A nanobody against a charged multivesicular body protein

The starting design is a nanobody that sits against a largely helical surface of its target, a plant charged multivesicular body protein. All structures and outcomes here are computed rather than measured, so real binding may differ.

Target: MNLFNKKPDPKEALRDSKRGMQNATRGLEKEIGALQQEEKKLVAEIKRTAKTGNEAATKILARQLIRLRQQIANLQGSRAQMRHAQSSVAVGLKGANKAMETMNKWRLKSK

Starting design: DVQLQASGGGSVQAGGSLRLSCVASQNISGFEFLGWYRQVPGSQRERVALIIAGLTSYAGSVEGRFTISRDNAKNSIYLQMNNLKPEDSAVYYCRAAGSGDYWGQGTQVTVSS

The predicted pose of the binder on its target:
């Protein structure tokens, strides 16, 4: 056993993974919000265009809205997957903390 | 390839109600442009009510009185017409557009004073 080289701390590795997932989740949330603002603008444009009777333009805008909604739904699914992964990392971190506390208690007791 | 069958027309007195139905021969869940139009002989066909990517739009003359809806499970488009007026008398045509553009055969609505 090499006592001069410590193994990487598993708790630190879990914390780094948690921070990375939190940053990715914030990015997804910002993108979803931006696309939802675009959706509102597109909905308003469709309503205006439909009232003018320009059906060719209205159909084009409707296809764009359908594509935009599909993109939003895909990102919302990715966000749900990321939130689930974050919960799994948080559970692992709690388990690692509890294990370290137990080992520290045993170490002190055996002194 | 898609056939639309319109029904539910008839004669009513002013103030009455009718519900028009339009049944498609195939699944219409992918059509982003659905509507009802009407035509009086000698006039151009006019827009009455549309569903556009889930959004509704109405001609000013029918807003508040007519309601367009769809039922994807029944491949159907509906027009609920309330507080009917003699000027609503026309042949009503349903339409479904997406990858193609299809029209129903029309159903006559006659509103007497």
């Amino acid at each position: 056993m090499n006592l001069f080289n410590k193994k990487p701390d598993p708790k630190e590795a879990l914390r780094d993974s948690k921070r990375g997932m939190q940053n990715a989740t914030r990015g997804l949330e910002k993108e979803i919000g931006a696309l939802q603002q675009e959706e509102k603008k597109l909905v308003a444009e469709i309503k205006r265009t439909a009232k003018t009777g320009n059906e060719a333009a209205t159909k084009i805008l409707a296809r764009q809205l359908i594509r935009l909604r599909q993109q939003i739904a895909n990102l919302q699914g990715s966000r749900a997957q990321m939130r689930h992964a974050q919960s799994s990392v948080a559970v692992g971190l709690k388990g690692a903390n509890k294990a370290m506390e137990t080992m520290n208690k045993w170490r002190l007791k055996s002194k | 390839d898609v056939q639309l069958q319109a029904s539910g027309g008839g004669s009513v007195q002013a103030g009455g109600s009718l519900r028009l139905s339009c049944v498609a021969s195939q699944n219409i869940s992918g059509f982003e442009f659905l509507g009802w139009y009407r035509q009086v002989p000698g006039s151009q066909r006019e827009r009455v009510a549309l569903i556009i990517a889930g959004l509704t739009s109405y001609a000013g003359s029918v807003e508040g009185r007519f309601t367009i809806s769809r039922d994807n499970a029944k491949n159907s488009i509906y027009l609920q017409m309330n507080n009917l007026k003699p000027e609503d008398s026309a042949v009503y045509y349903c339409r479904a557009a997406g990858s193609g553009d299809y029209w129903g055969q029309g159903t006559q609505v006659t509103v007497s004073s």

Numbering runs sequentially along each chain, not by an antibody scheme. The binder's CDR2 loop lays I52, A53 and L55 on a mostly nonpolar target patch that includes V43, I46, A62, L65 and I66. Its CDR1 and CDR3 loops meet the charged target residues E55, K59 and R63, while its framework residues Y37 and R47 add hydrogen bonds. Each candidate edits the reference, meaning the best binder so far.

Problem: In CDR1, E32 rests on target A62 and I66 and forms a salt bridge with R63. Assume E32→D is introduced. Is binding predicted to drop?

Solution: No, it is predicted to stay level, and the reference stands. The shorter aspartate reaches only target I66, which suggests the salt bridge contributes little.

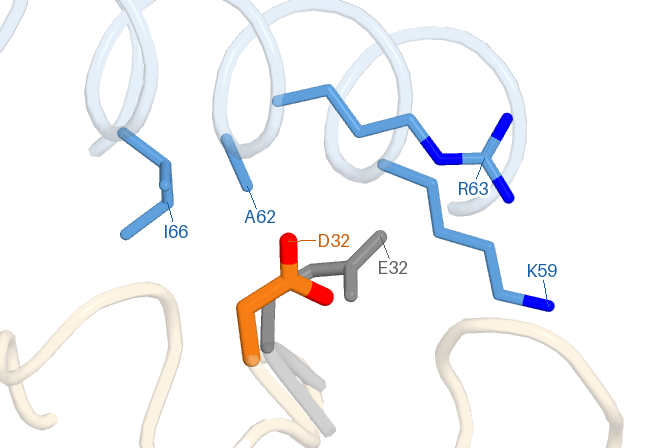
E32→D, with the old side chain gray, the new one orange, and target K59, A62, R63 and I66 blue. Dashes in these pictures mark polar contacts in a single prediction; a bond that most other predictions lack is treated as absent in the text.

Problem: In CDR2, A53 lies against target A62 and I66, its backbone hydrogen-bonded to R69. In CDR3, G98 grazes target R63. Does A53→T with G98→Y bind more tightly or more loosely?

Solution: More loosely, by prediction. No reliable placement emerges; added bulk at either position could be responsible.

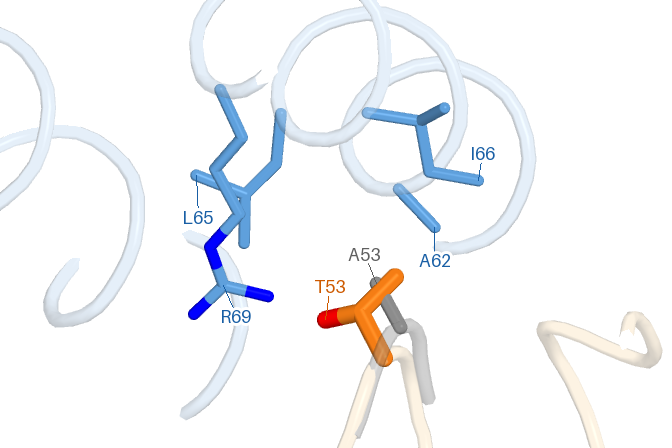
A53→T beside target A62, L65, I66 and R69.

Problem: In CDR3, R95 pairs with target E55 near the like-charged K59, while A53 meets target A62, I66 and R69. Would A53→G with R95→G be a gain or a loss?

Solution: A large predicted loss, with the binder's position uncertain. The glycines remove a packing methyl group and a salt bridge and may loosen both loops, but their effects cannot be separated.

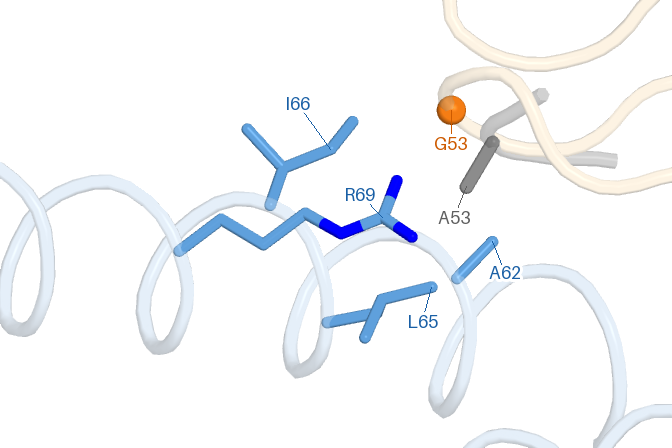
A53→G with target A62, L65, I66 and R69.

Problem: E32→W replaces the glutamate touching target A62, R63 and I66 with a large aromatic. Is it correct to say this candidate outperforms the reference?

Solution: No, predicted performance is on par, and the edit is not kept. Tryptophan covers target K59, A62, R63 and I66, but binder F33 leaves target T58 and binder I52 leaves target I46. These changes may cancel out.

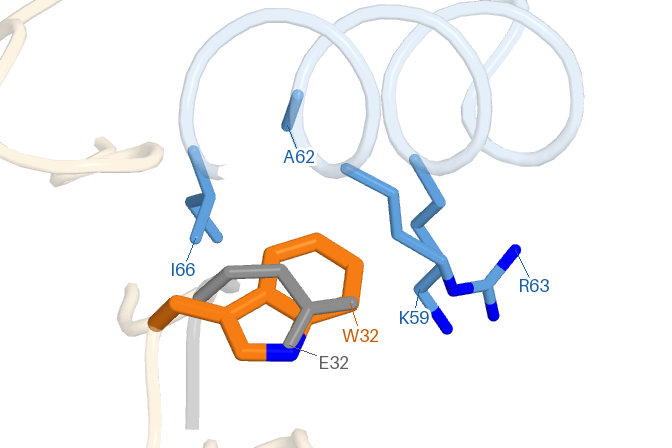
E32→W against target K59, A62, R63 and I66.

Problem: In CDR2, L55 nestles against target V43, I46 and L65, while E32 meets target A62, R63 and I66. Assume E32→P and L55→W are introduced. Is binding predicted to drop?

Solution: Yes, it is predicted to drop sharply, leaving no dependable complex. Proline might distort CDR1, or tryptophan might overfill the nonpolar patch.

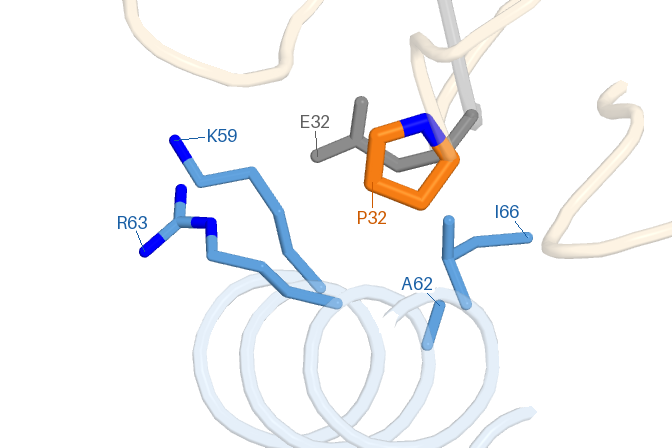
E32→P near target K59, A62, R63 and I66.

Problem: In CDR1, F33 lies across target E55, T58 and K59, and in CDR2, I52 touches target I46 and T58. Does F33→N with I52→T bind more tightly or more loosely?

Solution: Far more loosely, the prediction says, and the arrangement is unresolved. Trading two hydrophobic side chains for smaller polar ones probably weakens the central packing.

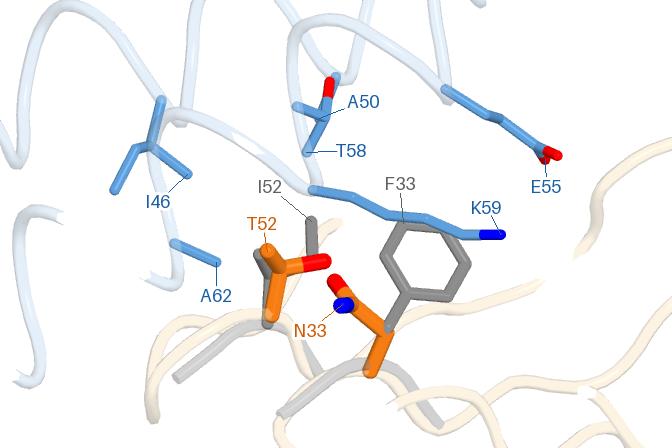
I52→T and F33→N laid onto the earlier pose, with target I46, E55, T58 and K59.

Problem: In CDR3, A97 only brushes target K59. Would A97→S be a gain or a loss?

Solution: A predicted gain, and this candidate becomes the reference. Serine hydrogen-bonds to target K59, likely helping by giving the lysine a polar partner with little extra bulk.

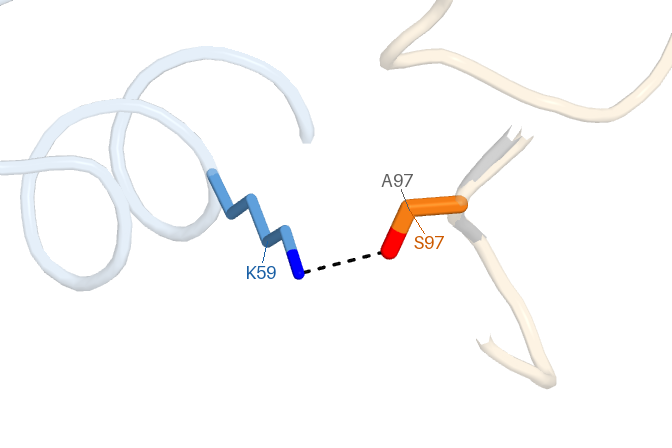
A97→S beside target K59.

Problem: F33→W enlarges the ring on target E55, T58 and K59, and I52→G removes the side chain on target I46 and T58. Is it correct that the pair outperforms the reference?

Solution: No, it is predicted to underperform badly, with no trustworthy fit. An oversized ring, a cavity at position 52, or both could explain this.

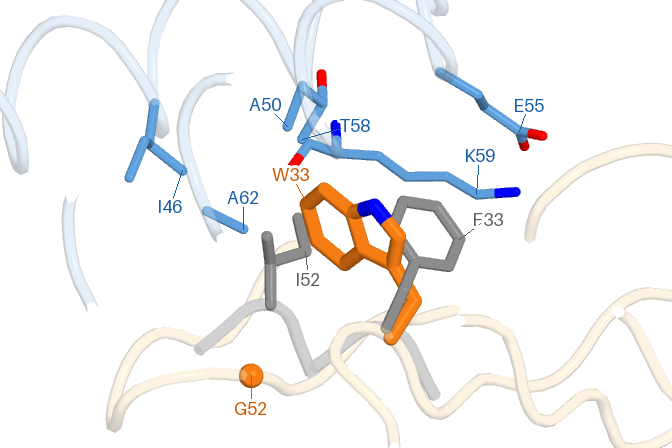
F33→W and I52→G laid onto the earlier pose, with target I46, E55, T58 and K59.

Problem: In CDR2, S57 lightly touches target A50 and K51, and I52 rests on target I46 and T58. Assume I52→T and S57→F are introduced. Is binding predicted to drop?

Solution: Yes, a steep drop is predicted, and the contacts cannot be read reliably. Threonine may weaken the nonpolar packing, or phenylalanine may lack room.

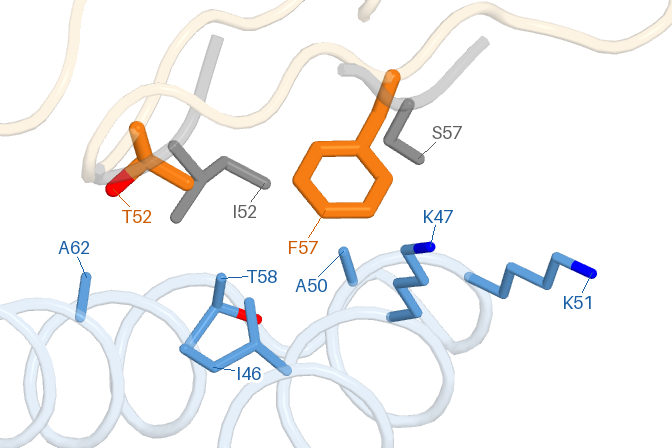
I52→T and S57→F among target I46, A50, K51 and T58.

Problem: S57→I alone puts a branched hydrocarbon where serine skims target A50 and K51. Is binding tighter or looser?

Solution: It is expected to be much looser, with no settled binding position. Given its present neighbours, position 57 may not accommodate the bulk.

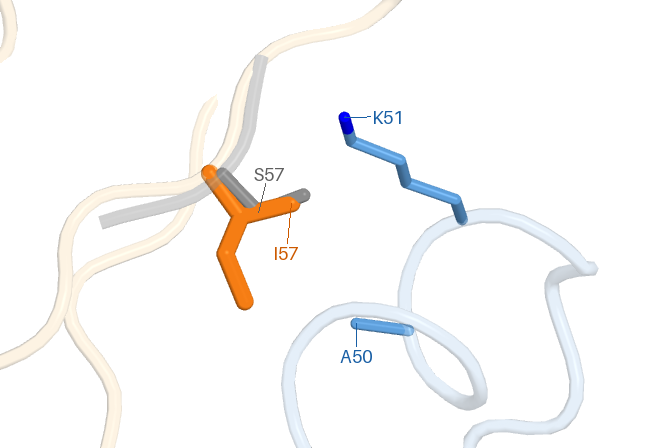
S57→I facing target A50 and K51.

Problem: Would S57→R, replacing the same serine at the edge of target A50 and K51, be a gain or a loss?

Solution: A large computed loss. The geometry is uncertain, but a long, positive side chain plausibly suits target K47 and K51 poorly.

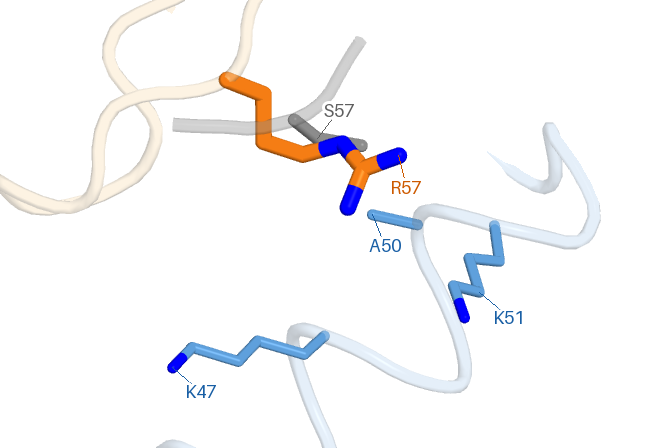
S57→R near target K47, A50 and K51.

Problem: In CDR3, D101 makes only glancing contact with target K59. Is it correct that D101→I outperforms the reference?

Solution: No, it is predicted to fall far short and cannot be placed with confidence. So slight a contact does not explain this; aspartate may support the loop's shape or attract the lysine from a distance.

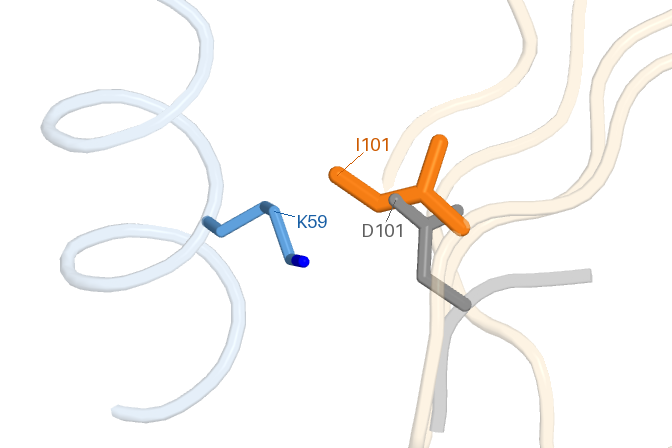
D101→I beside target K59.

Problem: A53 sits against target A62 and I66, with a backbone bond to R69. Assume A53→L is introduced. Is binding predicted to drop?

Solution: Yes, it is predicted to drop heavily, and no convincing complex forms. Leucine is probably too large where the loop runs so close to the helix.

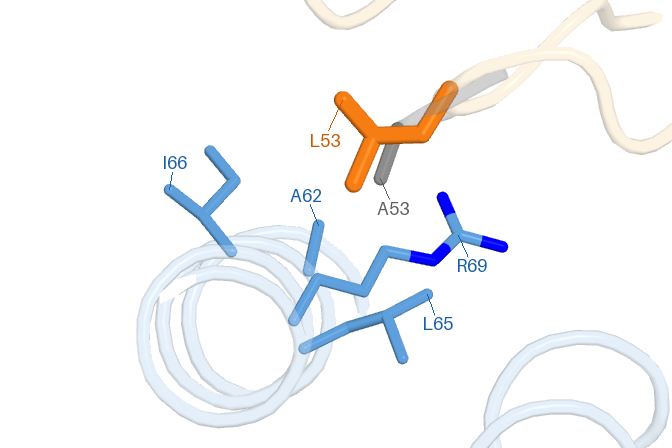
A53→L against target A62, L65, I66 and R69.

Problem: R95 pairs with target E55 close to K59, and G98 grazes target R63. Does R95→E with G98→T bind more tightly or more loosely?

Solution: Far more loosely, as modelled. Binder E95 and D101 both form salt bridges with target K59, and T98 gains a backbone hydrogen bond to target R63. However, E95 sits near the negative target E55, binder F33 loses its contact there, and binder S97 loses its bond to K59. Repulsion and lost contacts may outweigh the additions.

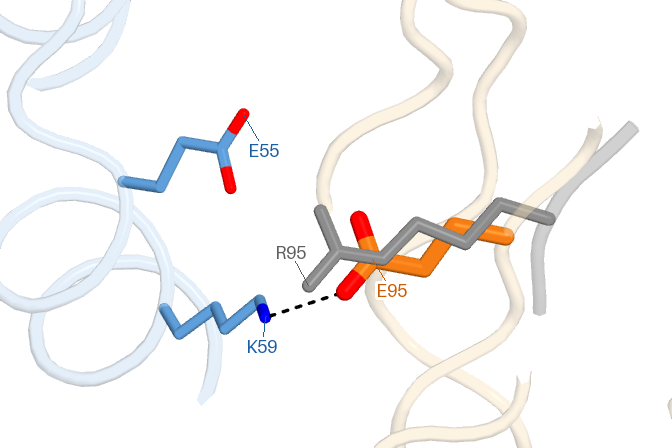
R95→E with target E55 and K59.

Problem: I52 covers target I46 and T58, and R95 bridges to target E55. Would I52→N with R95→E be a gain or a loss?

Solution: A large predicted loss, without a credible placement. A polar group on a nonpolar patch and an acid facing an acid could each contribute.

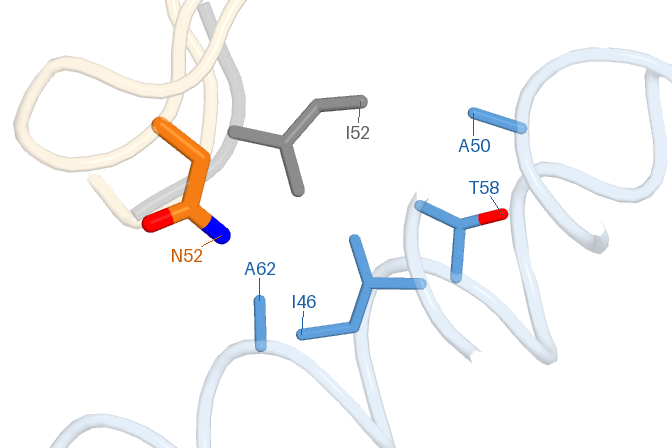
I52→N laid onto the earlier pose, with target I46, A50, T58 and A62.

Problem: R95→F removes the charge that attracts target E55 and opposes target K59. Is it correct that this candidate outperforms the reference?

Solution: No, it is predicted to underperform. Phenylalanine scarcely reaches target K59, which now pairs with binder D101. The E55 salt bridge is gone, binder E32 loses its bridge to target R63, and binder A53 leaves target I66. Pairing with E55 seems worth the nearby repulsion.

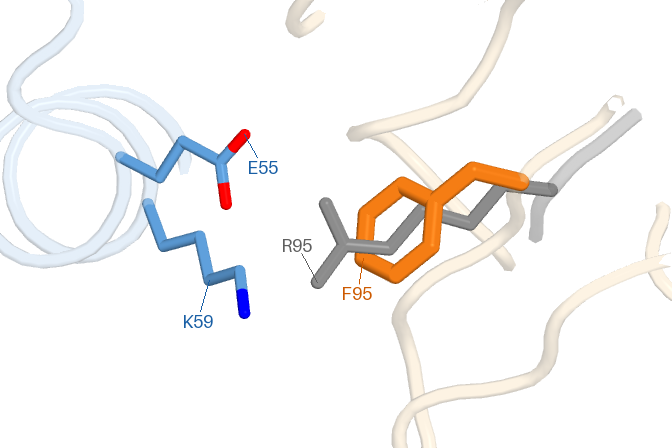
R95→F near target E55 and K59.

Problem: L55 contacts target V43, I46 and L65. Assume L55→V is introduced. Is binding predicted to drop?

Solution: No, it is predicted to rise, and V55 joins S97 in the reference. Valine keeps target V43 and I46 and trades L65 for K47. Binder R47 gains packing against target K51, although binder E32 loses its bridge to target R63 and binder F33 leaves target T58. The shorter side chain may let CDR2 settle closer to the helix bearing K47.

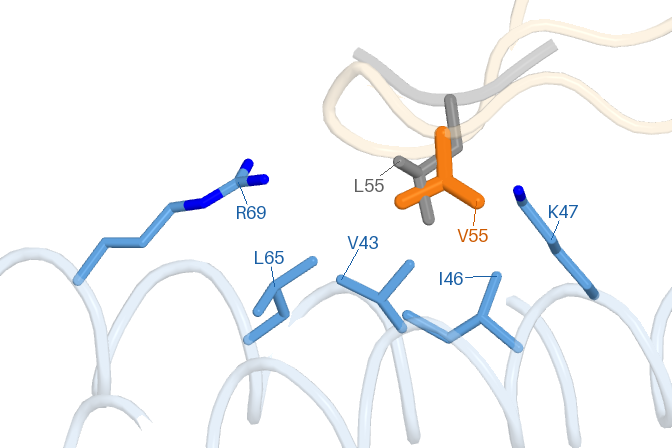
L55→V among target V43, I46, K47, L65 and R69.

Problem: E32 now rests only on target I66, and S57 brushes target K47, A50 and K51. Does E32→H with S57→I bind more tightly or more loosely?

Solution: More tightly, by prediction, and both edits are kept. Histidine retains target I66, isoleucine presses against target K47, A50 and K51, and binder F33 regains target T58. Binder R47 loses a hydrogen bond to the target A50 backbone, and binder E63 loses a salt bridge to target K51. Since S57→I fares badly alongside L55 and E32, V55 may have made room for it, though H32 could also contribute.

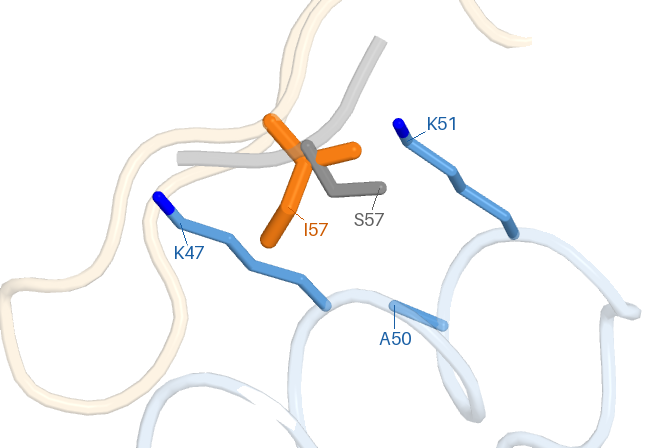
S57→I against target K47, A50 and K51.

The best design overall carries E32→H, L55→V, S57→I and A97→S. It is predicted to bind far better than the start, with moderate confidence in its interface.

Final design: DVQLQASGGGSVQAGGSLRLSCVASQNISGFHFLGWYRQVPGSQRERVALIIAGVTIYAGSVEGRFTISRDNAKNSIYLQMNNLKPEDSAVYYCRASGSGDYWGQGTQVTVSS

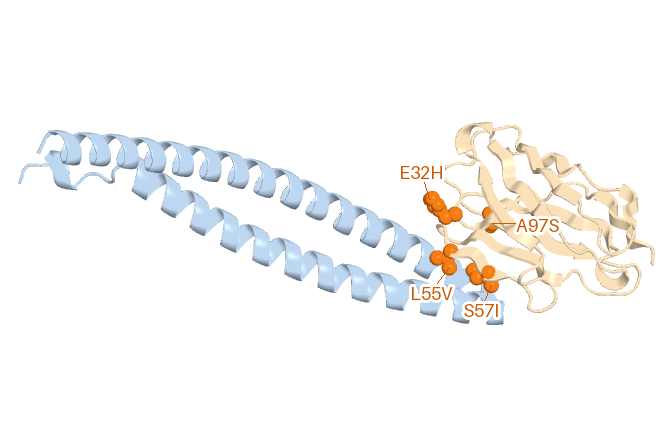
The whole final complex, with the target pale blue, the binder pale orange, and side chains that differ from the start as orange spheres.

The predictions favor a binder with a compact, nonpolar CDR2: I52 on target I46 and T58, a small A53 against target A62 and I66, and V55 on target V43, I46 and K47. Isoleucine at 57 extends this surface, but is favored only in the company of V55 and H32. Binder F33 and I52 appear worth keeping, though neither is edited alone. In CDR3, the predictions favor a positive R95 for target E55, a small hydrogen-bonding S97 for target K59, and an acidic D101 nearby, while position 32 in CDR1 tolerates varied side chains. They argue against bulk at 53, arginine at 57 and loss of the charges at 95 or 101, and, less certainly, against glycine or polar residues at 52.